Designing a minibinder for an X8 domain-containing protein

The target is an X8 domain-containing protein from the Pentapetalae, a large group of flowering plants. The sequence used here may cover just one domain of it.

Target sequence: MMTKSIGSMLIFLFLYLNAGGHLKFANGTATWCVAKFSASEIELNANIEYACKMLGDCKIIEAGGSCFYPNTPLNHASVVMNQYYAKNGRNDWDCYFSGSALIVITDPSYGNCKYA

Starting binder, 94 residues: MSKYLNNEDYEYDLDEIREAIQEALEEGELKSMEELIEFLESALGVPEEDVEAVLTHLSIPGGLDIEREEDEDGDVVYNLTFTDEDGDYEYTLR

The site centres on two stretches of the target that each run from strand into loop, V34 to S40 and L102 to Y110. Both mix hydrophobic side chains with polar groups, and the binder meets them mainly with its third helix. All structures and binding outcomes here are computed, not measured. Each round makes substitutions in the parent sequence, meaning the best binder so far.

Round 1. The substitutions are Y10V and I60E. Binder Y10, in a loop, has no lasting contact with the target, while I60, in the third helix, rests against target P108. If these are introduced, binding is predicted to weaken greatly. No reliable bound arrangement emerges, so there are no new contacts to read. A charge in place of a hydrophobic contact is a plausible cause, although Y10V may contribute. The starting sequence remains the parent.

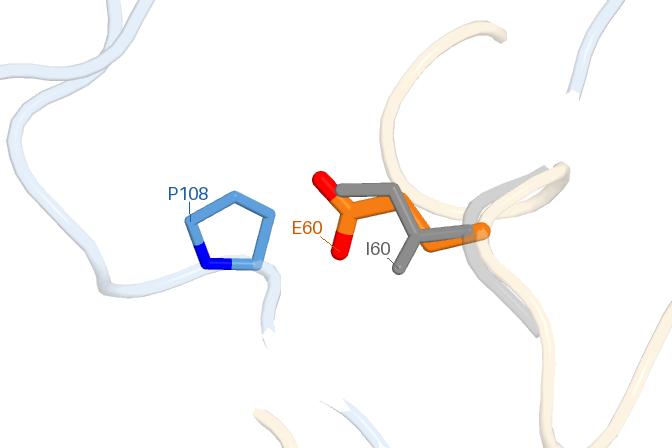
I60E beside target P108, with the old side chain in gray, the new one in orange and target residues in blue. Throughout, dashed lines are the polar contacts of just the one model drawn; some don't hold up in repeat predictions, and the text doesn't count them.

Round 2. Next come D13M and P61H. Binder D13, in the second strand, has no regular partner, and P61, in the third helix, lies against target P70 and Y110. The pair is flagged as probably binding more loosely than the parent. The binder repositions: M13 reaches target L13, and H61 hydrogen-bonds to target Y110 and the backbone of P108. Binder L5 loses its backbone hydrogen bond to target T106, which may offset these gains, but the contacts give no clear explanation. Neither substitution is kept.

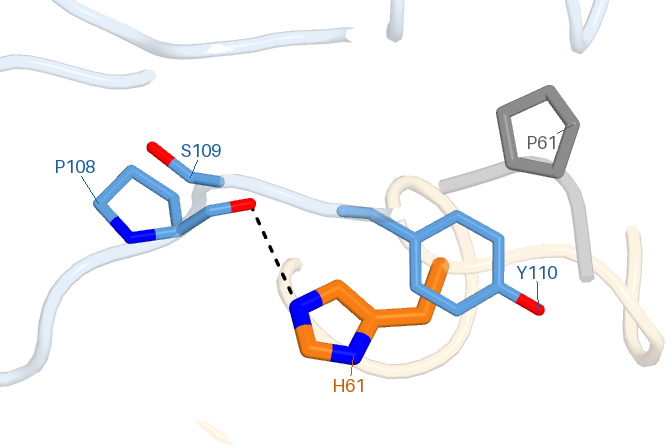
P61H near target P108, S109 and Y110, with the old binder laid onto the new pose.

Round 3. P61Q replaces the same proline, which touches target P70 and Y110, and E69K alters a third-strand residue with no consistent contact. Introduced into the parent, they produce a predicted gain in binding. In an adjusted pose, Q61 lies against target P108 and Y110 and hydrogen-bonds to the backbone of S109, while K69 shows no stable partner. A flexible amide probably suits the exposed backbone of this loop, though its effect cannot be separated from the charge reversal. Both substitutions enter the parent sequence.

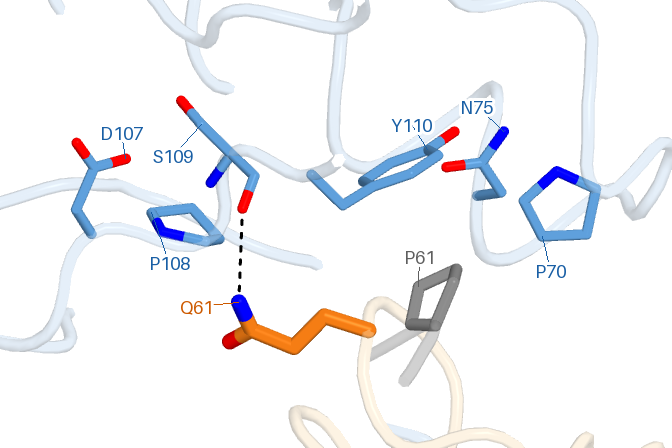
P61Q with target residues including P70, P108, S109 and Y110.

Round 4. E52K and L55M both fall in the third helix. Binder E52 lies along target K36 and F37 and hydrogen-bonds to S38, and binder L55 leans on target F37. Following these substitutions, predicted binding is sharply reduced, and no trustworthy complex is obtained. A lysine would bring positive charge near target K36, so repulsion is a reasonable guess, with the part played by methionine unresolved. The parent is unchanged.

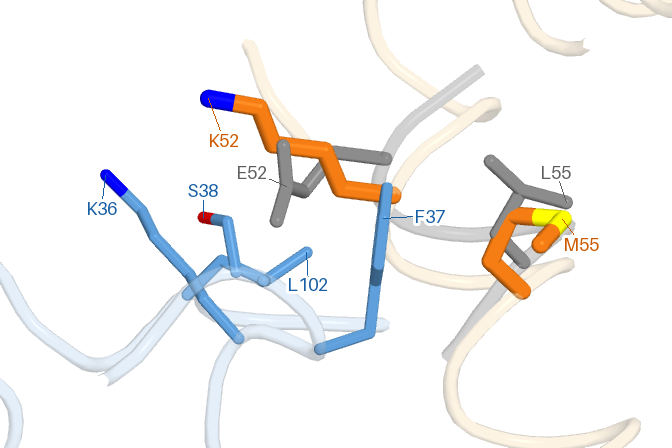
E52K and L55M with target K36, F37, S38 and L102.

Round 5. The substitutions are N6R and H57M. Binder N6, in the first strand, only grazes target V104 and I105, while H57, in the third helix, covers target V104, T106 and P108. If both are introduced, binding is expected to improve. M57 keeps the same three partners, R6 forms a backbone hydrogen bond to target T106, and binder Q61 adds one to the backbone of target P108. Methionine may fit this largely nonpolar patch better than histidine, but either substitution could be responsible. Both are carried forward.

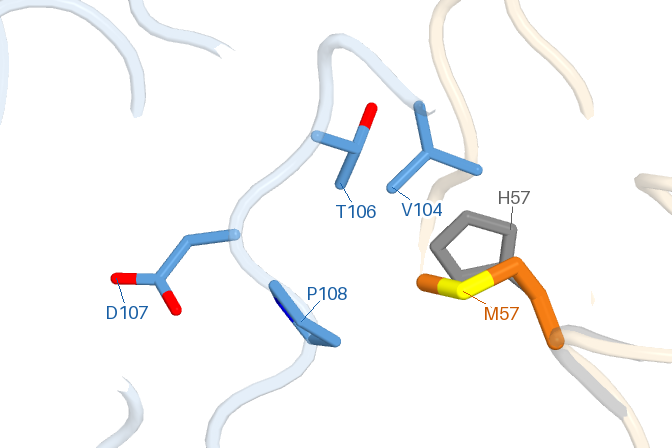
H57M against target V104, T106, D107 and P108, with the old binder laid onto the new pose.

Round 6. This round pairs E52F with L55A. In the current parent, E52 touches target K36, F37 and L102 and hydrogen-bonds to S38 and its backbone, while L55 touches target F37. The variant is flagged as probably far looser than the parent. F52 retains only target K36, A55 still meets target F37, and a salt bridge that the parent now makes between binder K69 and target E41 disappears. Phenylalanine cannot replace the hydrogen bonds, and alanine offers less surface, so both may cost something. The pair is discarded.

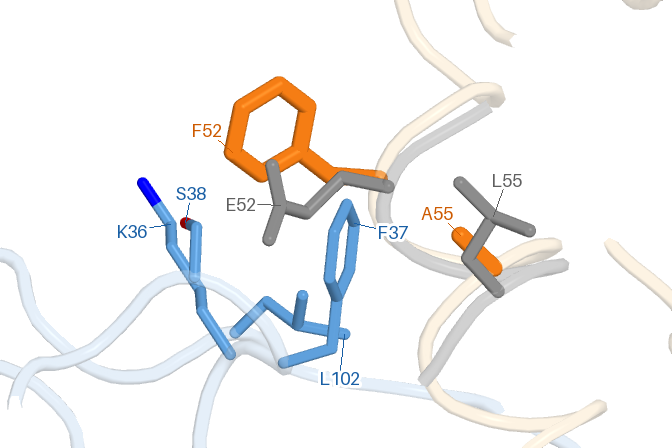
E52F and L55A with target K36, F37, S38 and L102.

Round 7. Here I60W accompanies Q61V. Binder I60 now sits against target V34 and Y110, and Q61 hydrogen-bonds to the backbone of target D107, P108 and S109. Introduced into the parent, the pair produces a large loss in predicted binding. W60 reaches target V34, L74 and S78 and hydrogen-bonds to the backbone of A35, but V61 merely brushes the loop. Binder R6 and E52 each lose a hydrogen bond as well. Removing the amide, crowding by the tryptophan, or both may be to blame. The parent stands.

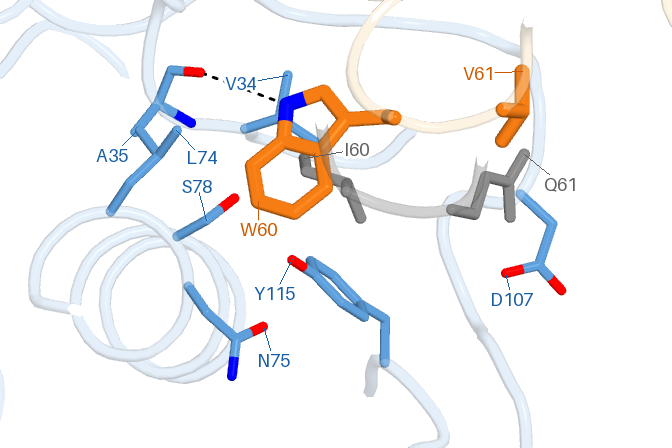
I60W and Q61V with target residues including V34, A35, L74, S78 and D107.

Round 8. E52K returns, this time with I66V. Binder E52 engages target K36, F37, S38 and L102, and I66, in the third strand, touches target F37. Following these substitutions, computed binding is greatly reduced. V66 keeps its contact, whereas K52 sits close to the like charge of target K36 and makes no hydrogen bond to S38. Binder R6, Q61 and R68 also lose hydrogen bonds. Lysine at 52 has now accompanied a large predicted loss with two different partners, which supports the idea of repulsion. Neither change is retained.

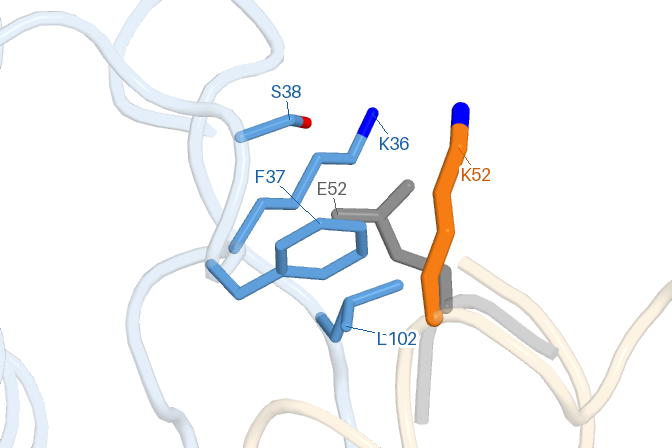
E52K with target K36, F37, S38 and L102.

Round 9. E52L is combined with Y78R. Binder E52 supplies both packing and the hydrogen bonds to target S38, while Y78, in the fourth strand, lies against target F37. If these are introduced, binding is predicted to weaken greatly. The binder settles differently, with L52 preserving the contacts to target K36, F37 and L102 but not the hydrogen bonds. R78 hardly reaches target F37, and binder R68 lets go of target S38. Packing alone seems insufficient at 52, although the missing aromatic ring at 78 could matter as much. The parent is kept.

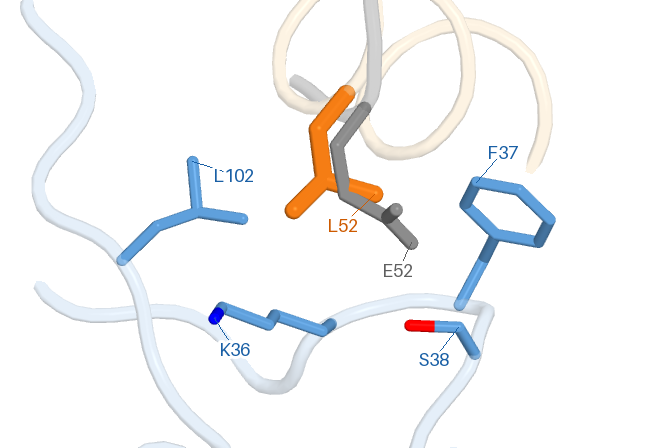
E52L with target K36, F37, S38 and L102, with the old binder laid onto the new pose.

Round 10. The substitutions are K3E, at a loop residue with no persistent contact, and L55F, at the leucine resting on target F37. They are flagged as probably binding much more loosely than the parent. E3 finds no partner and F55 still touches target F37, but the binder moves. Binder T56 gains contacts with target V34 and A35, while binder R6 and E52 lose hydrogen bonds. The larger ring may displace the helix, though the charge reversal could also count. Both are dropped.

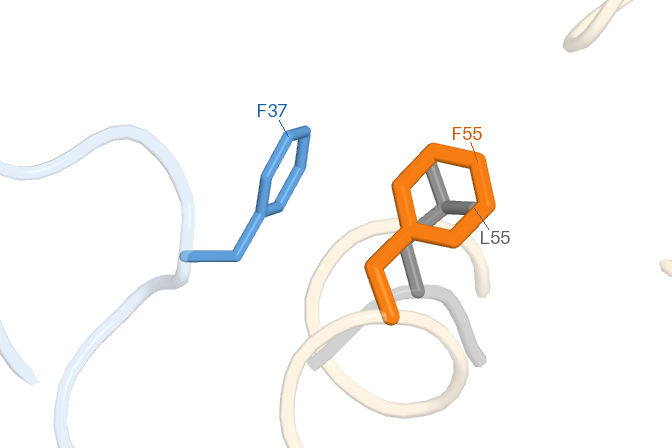
L55F beside target F37.

Round 11. M33T and L55M alter two binder residues that touch target F37, from the second and third helices respectively. Introduced into the parent, they produce a predicted loss in binding. M55 maintains its contact, but the shorter T33 does not. In the altered pose, binder E52 leaves target L102 and binder K69 loses its salt bridge. Thinner hydrophobic cover around target F37 is a likely reason. The parent carries on unchanged.

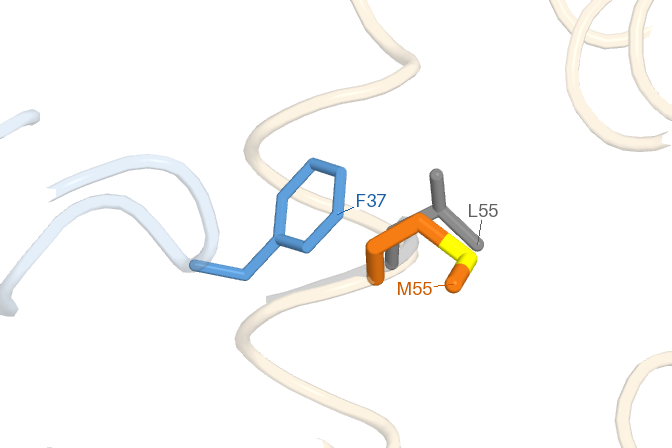
L55M beside target F37.

Round 12. Y4F changes a first-strand residue that skims target T106, and T56V changes a third-helix residue that hydrogen-bonds to the backbone of target F37. Following these substitutions, modelled binding is reduced. F4 remains marginal, while V56 touches target V34 and F37 without the hydrogen bond. The binder also shifts, taking its M57 off target V104. Valine resembles threonine in shape but lacks the hydroxyl, which suggests that this polar group is useful. Neither is adopted.

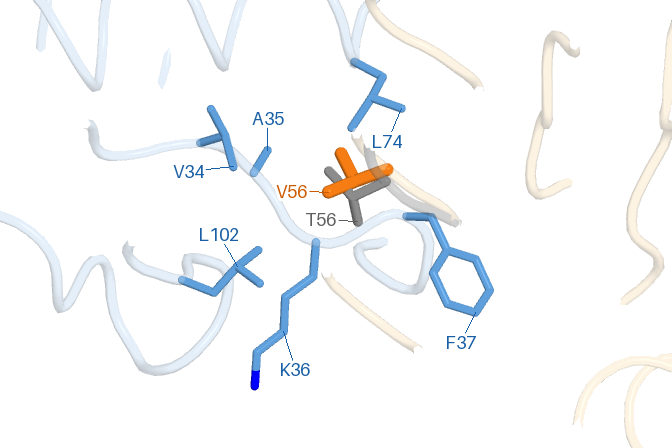
T56V with target residues including V34, K36 and F37.

Round 13. E52D is paired with L55F. Binder E52 spans target K36, F37, S38 and L102, and L55 adjoins target F37. If both are introduced, binding is expected to weaken. D52 keeps target K36 and the hydrogen bonds to S38, but no longer reaches L102, and F55 stays on target F37. As the binder moves, its R68 releases target S38 and its M57 leaves target V104. The predicted loss is milder than in the other rounds at position 52, perhaps because the acid survives. Shorter reach or the bulkier F55 may explain the remainder. The parent stays.

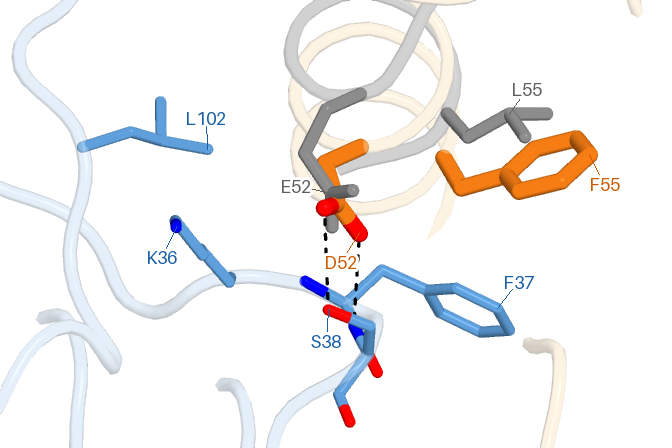
E52D and L55F with target K36, F37, S38 and L102.

Round 14. The substitutions are K3R and T56S. Binder K3 has no regular partner, and T56 hydrogen-bonds to the backbone of target F37. The pair is flagged as probably binding more tightly than the parent. R3 stays free, while S56 preserves the hydrogen bond and adds contact with target K36. The pose changes, costing binder E52 its bond to the backbone of target S38 and binder K69 its salt bridge. A hydroxyl with less bulk may let the helix seat better, though K3R could share the credit. Both join the parent sequence.

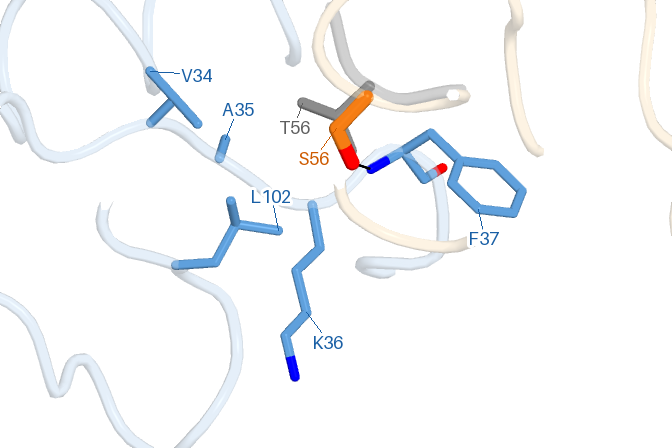
T56S with target residues including V34, K36 and F37.

Round 15. L80F and D88E lie in the fourth and fifth strands of the binder, where neither original residue holds a contact with the target. Introduced into the parent, they produce essentially no net change in predicted binding. The new residues also lack partners. With some repositioning, binder E52 regains its bond to the backbone of target S38 and binder I60 meets target S78, while binder Q61 loses two hydrogen bonds. These exchanges may roughly cancel. The parent is retained.

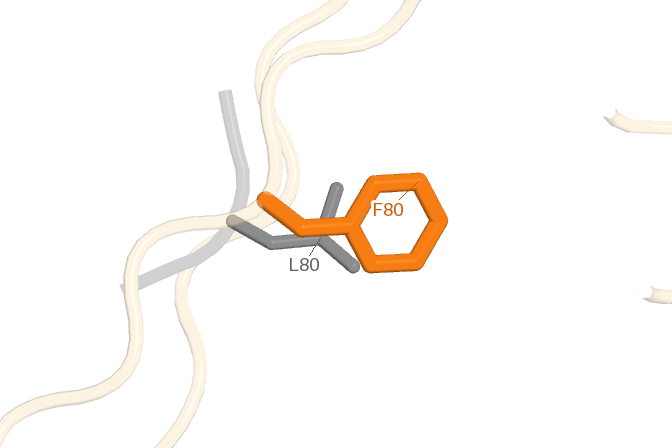
L80F, with no target residue close enough to be drawn.

Round 16. M57L is combined with D65E. Binder M57 covers target V104, T106 and P108, and D65, in the third strand, has no lasting contact. Following these substitutions, predicted binding is reduced. L57 keeps the same partners, and E65 lightly touches target P70 and T72. The binder shifts and its R3 gains a salt bridge to target D92, but binder R6 and Q61 lose hydrogen bonds to target T106, P108 and S109. Branched leucine may fit less readily than methionine, although the contacts do not settle the cause. Neither is kept.

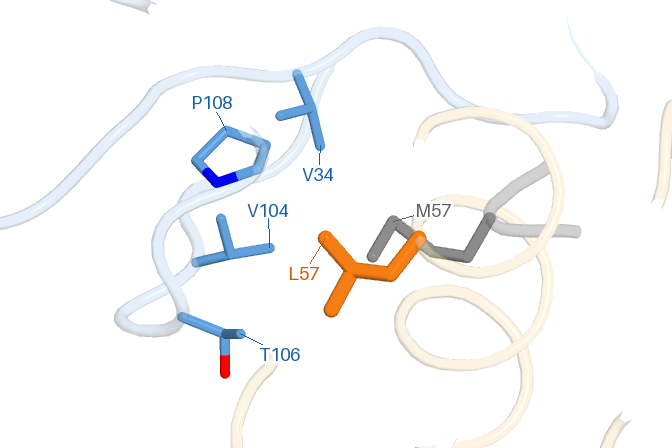
M57L with target V34, V104, T106 and P108.

The best design overall is the one from round 14, carrying K3R, N6R, T56S, H57M, P61Q and E69K. It is predicted to bind far better than the starting binder, and its interface is modelled with confidence.

Final sequence: MSRYLRNEDYEYDLDEIREAIQEALEEGELKSMEELIEFLESALGVPEEDVEAVLSMLSIQGGLDIERKEDEDGDVVYNLTFTDEDGDYEYTLR

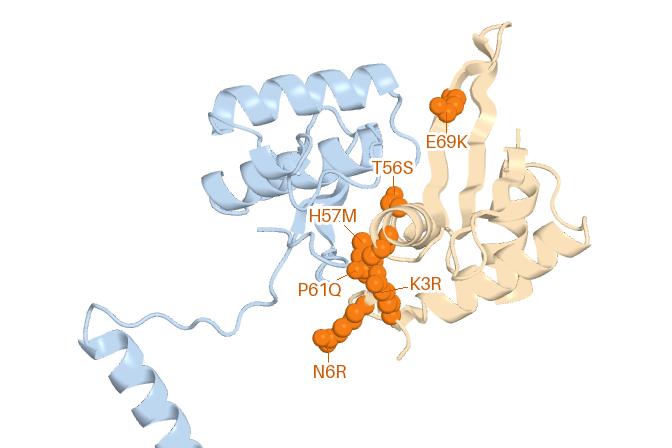
The final complex, with the target in pale blue, the binder in pale orange and the side chains that differ from the start as orange spheres.

What does this target want from a binder? Since substitutions came in pairs, each single preference is an inference. Around target F37, the predictions favor a hydrophobic cluster of binder M33, L55, I66 and Y78, with a medium-sized side chain at 55. Beside it they favor glutamate at binder 52, which lies along target K36 and hydrogen-bonds to S38, and a small hydroxyl at binder 56 for the backbone of target F37. Binder R68 rests against target S38 and S40.

On the other half of the site, the predictions favor methionine at binder 57 over target V104, T106 and P108, isoleucine at binder 60 against target V34 and Y115, and glutamine at binder 61 for the target backbone from D107 to S109. Binder R6 adds packing against target I105 and a backbone hydrogen bond to T106. The predictions argue against positive or purely hydrophobic side chains at binder 52, charge or great bulk at 60, loss of the polar groups at 56 and 61, and thinning the cluster around target F37.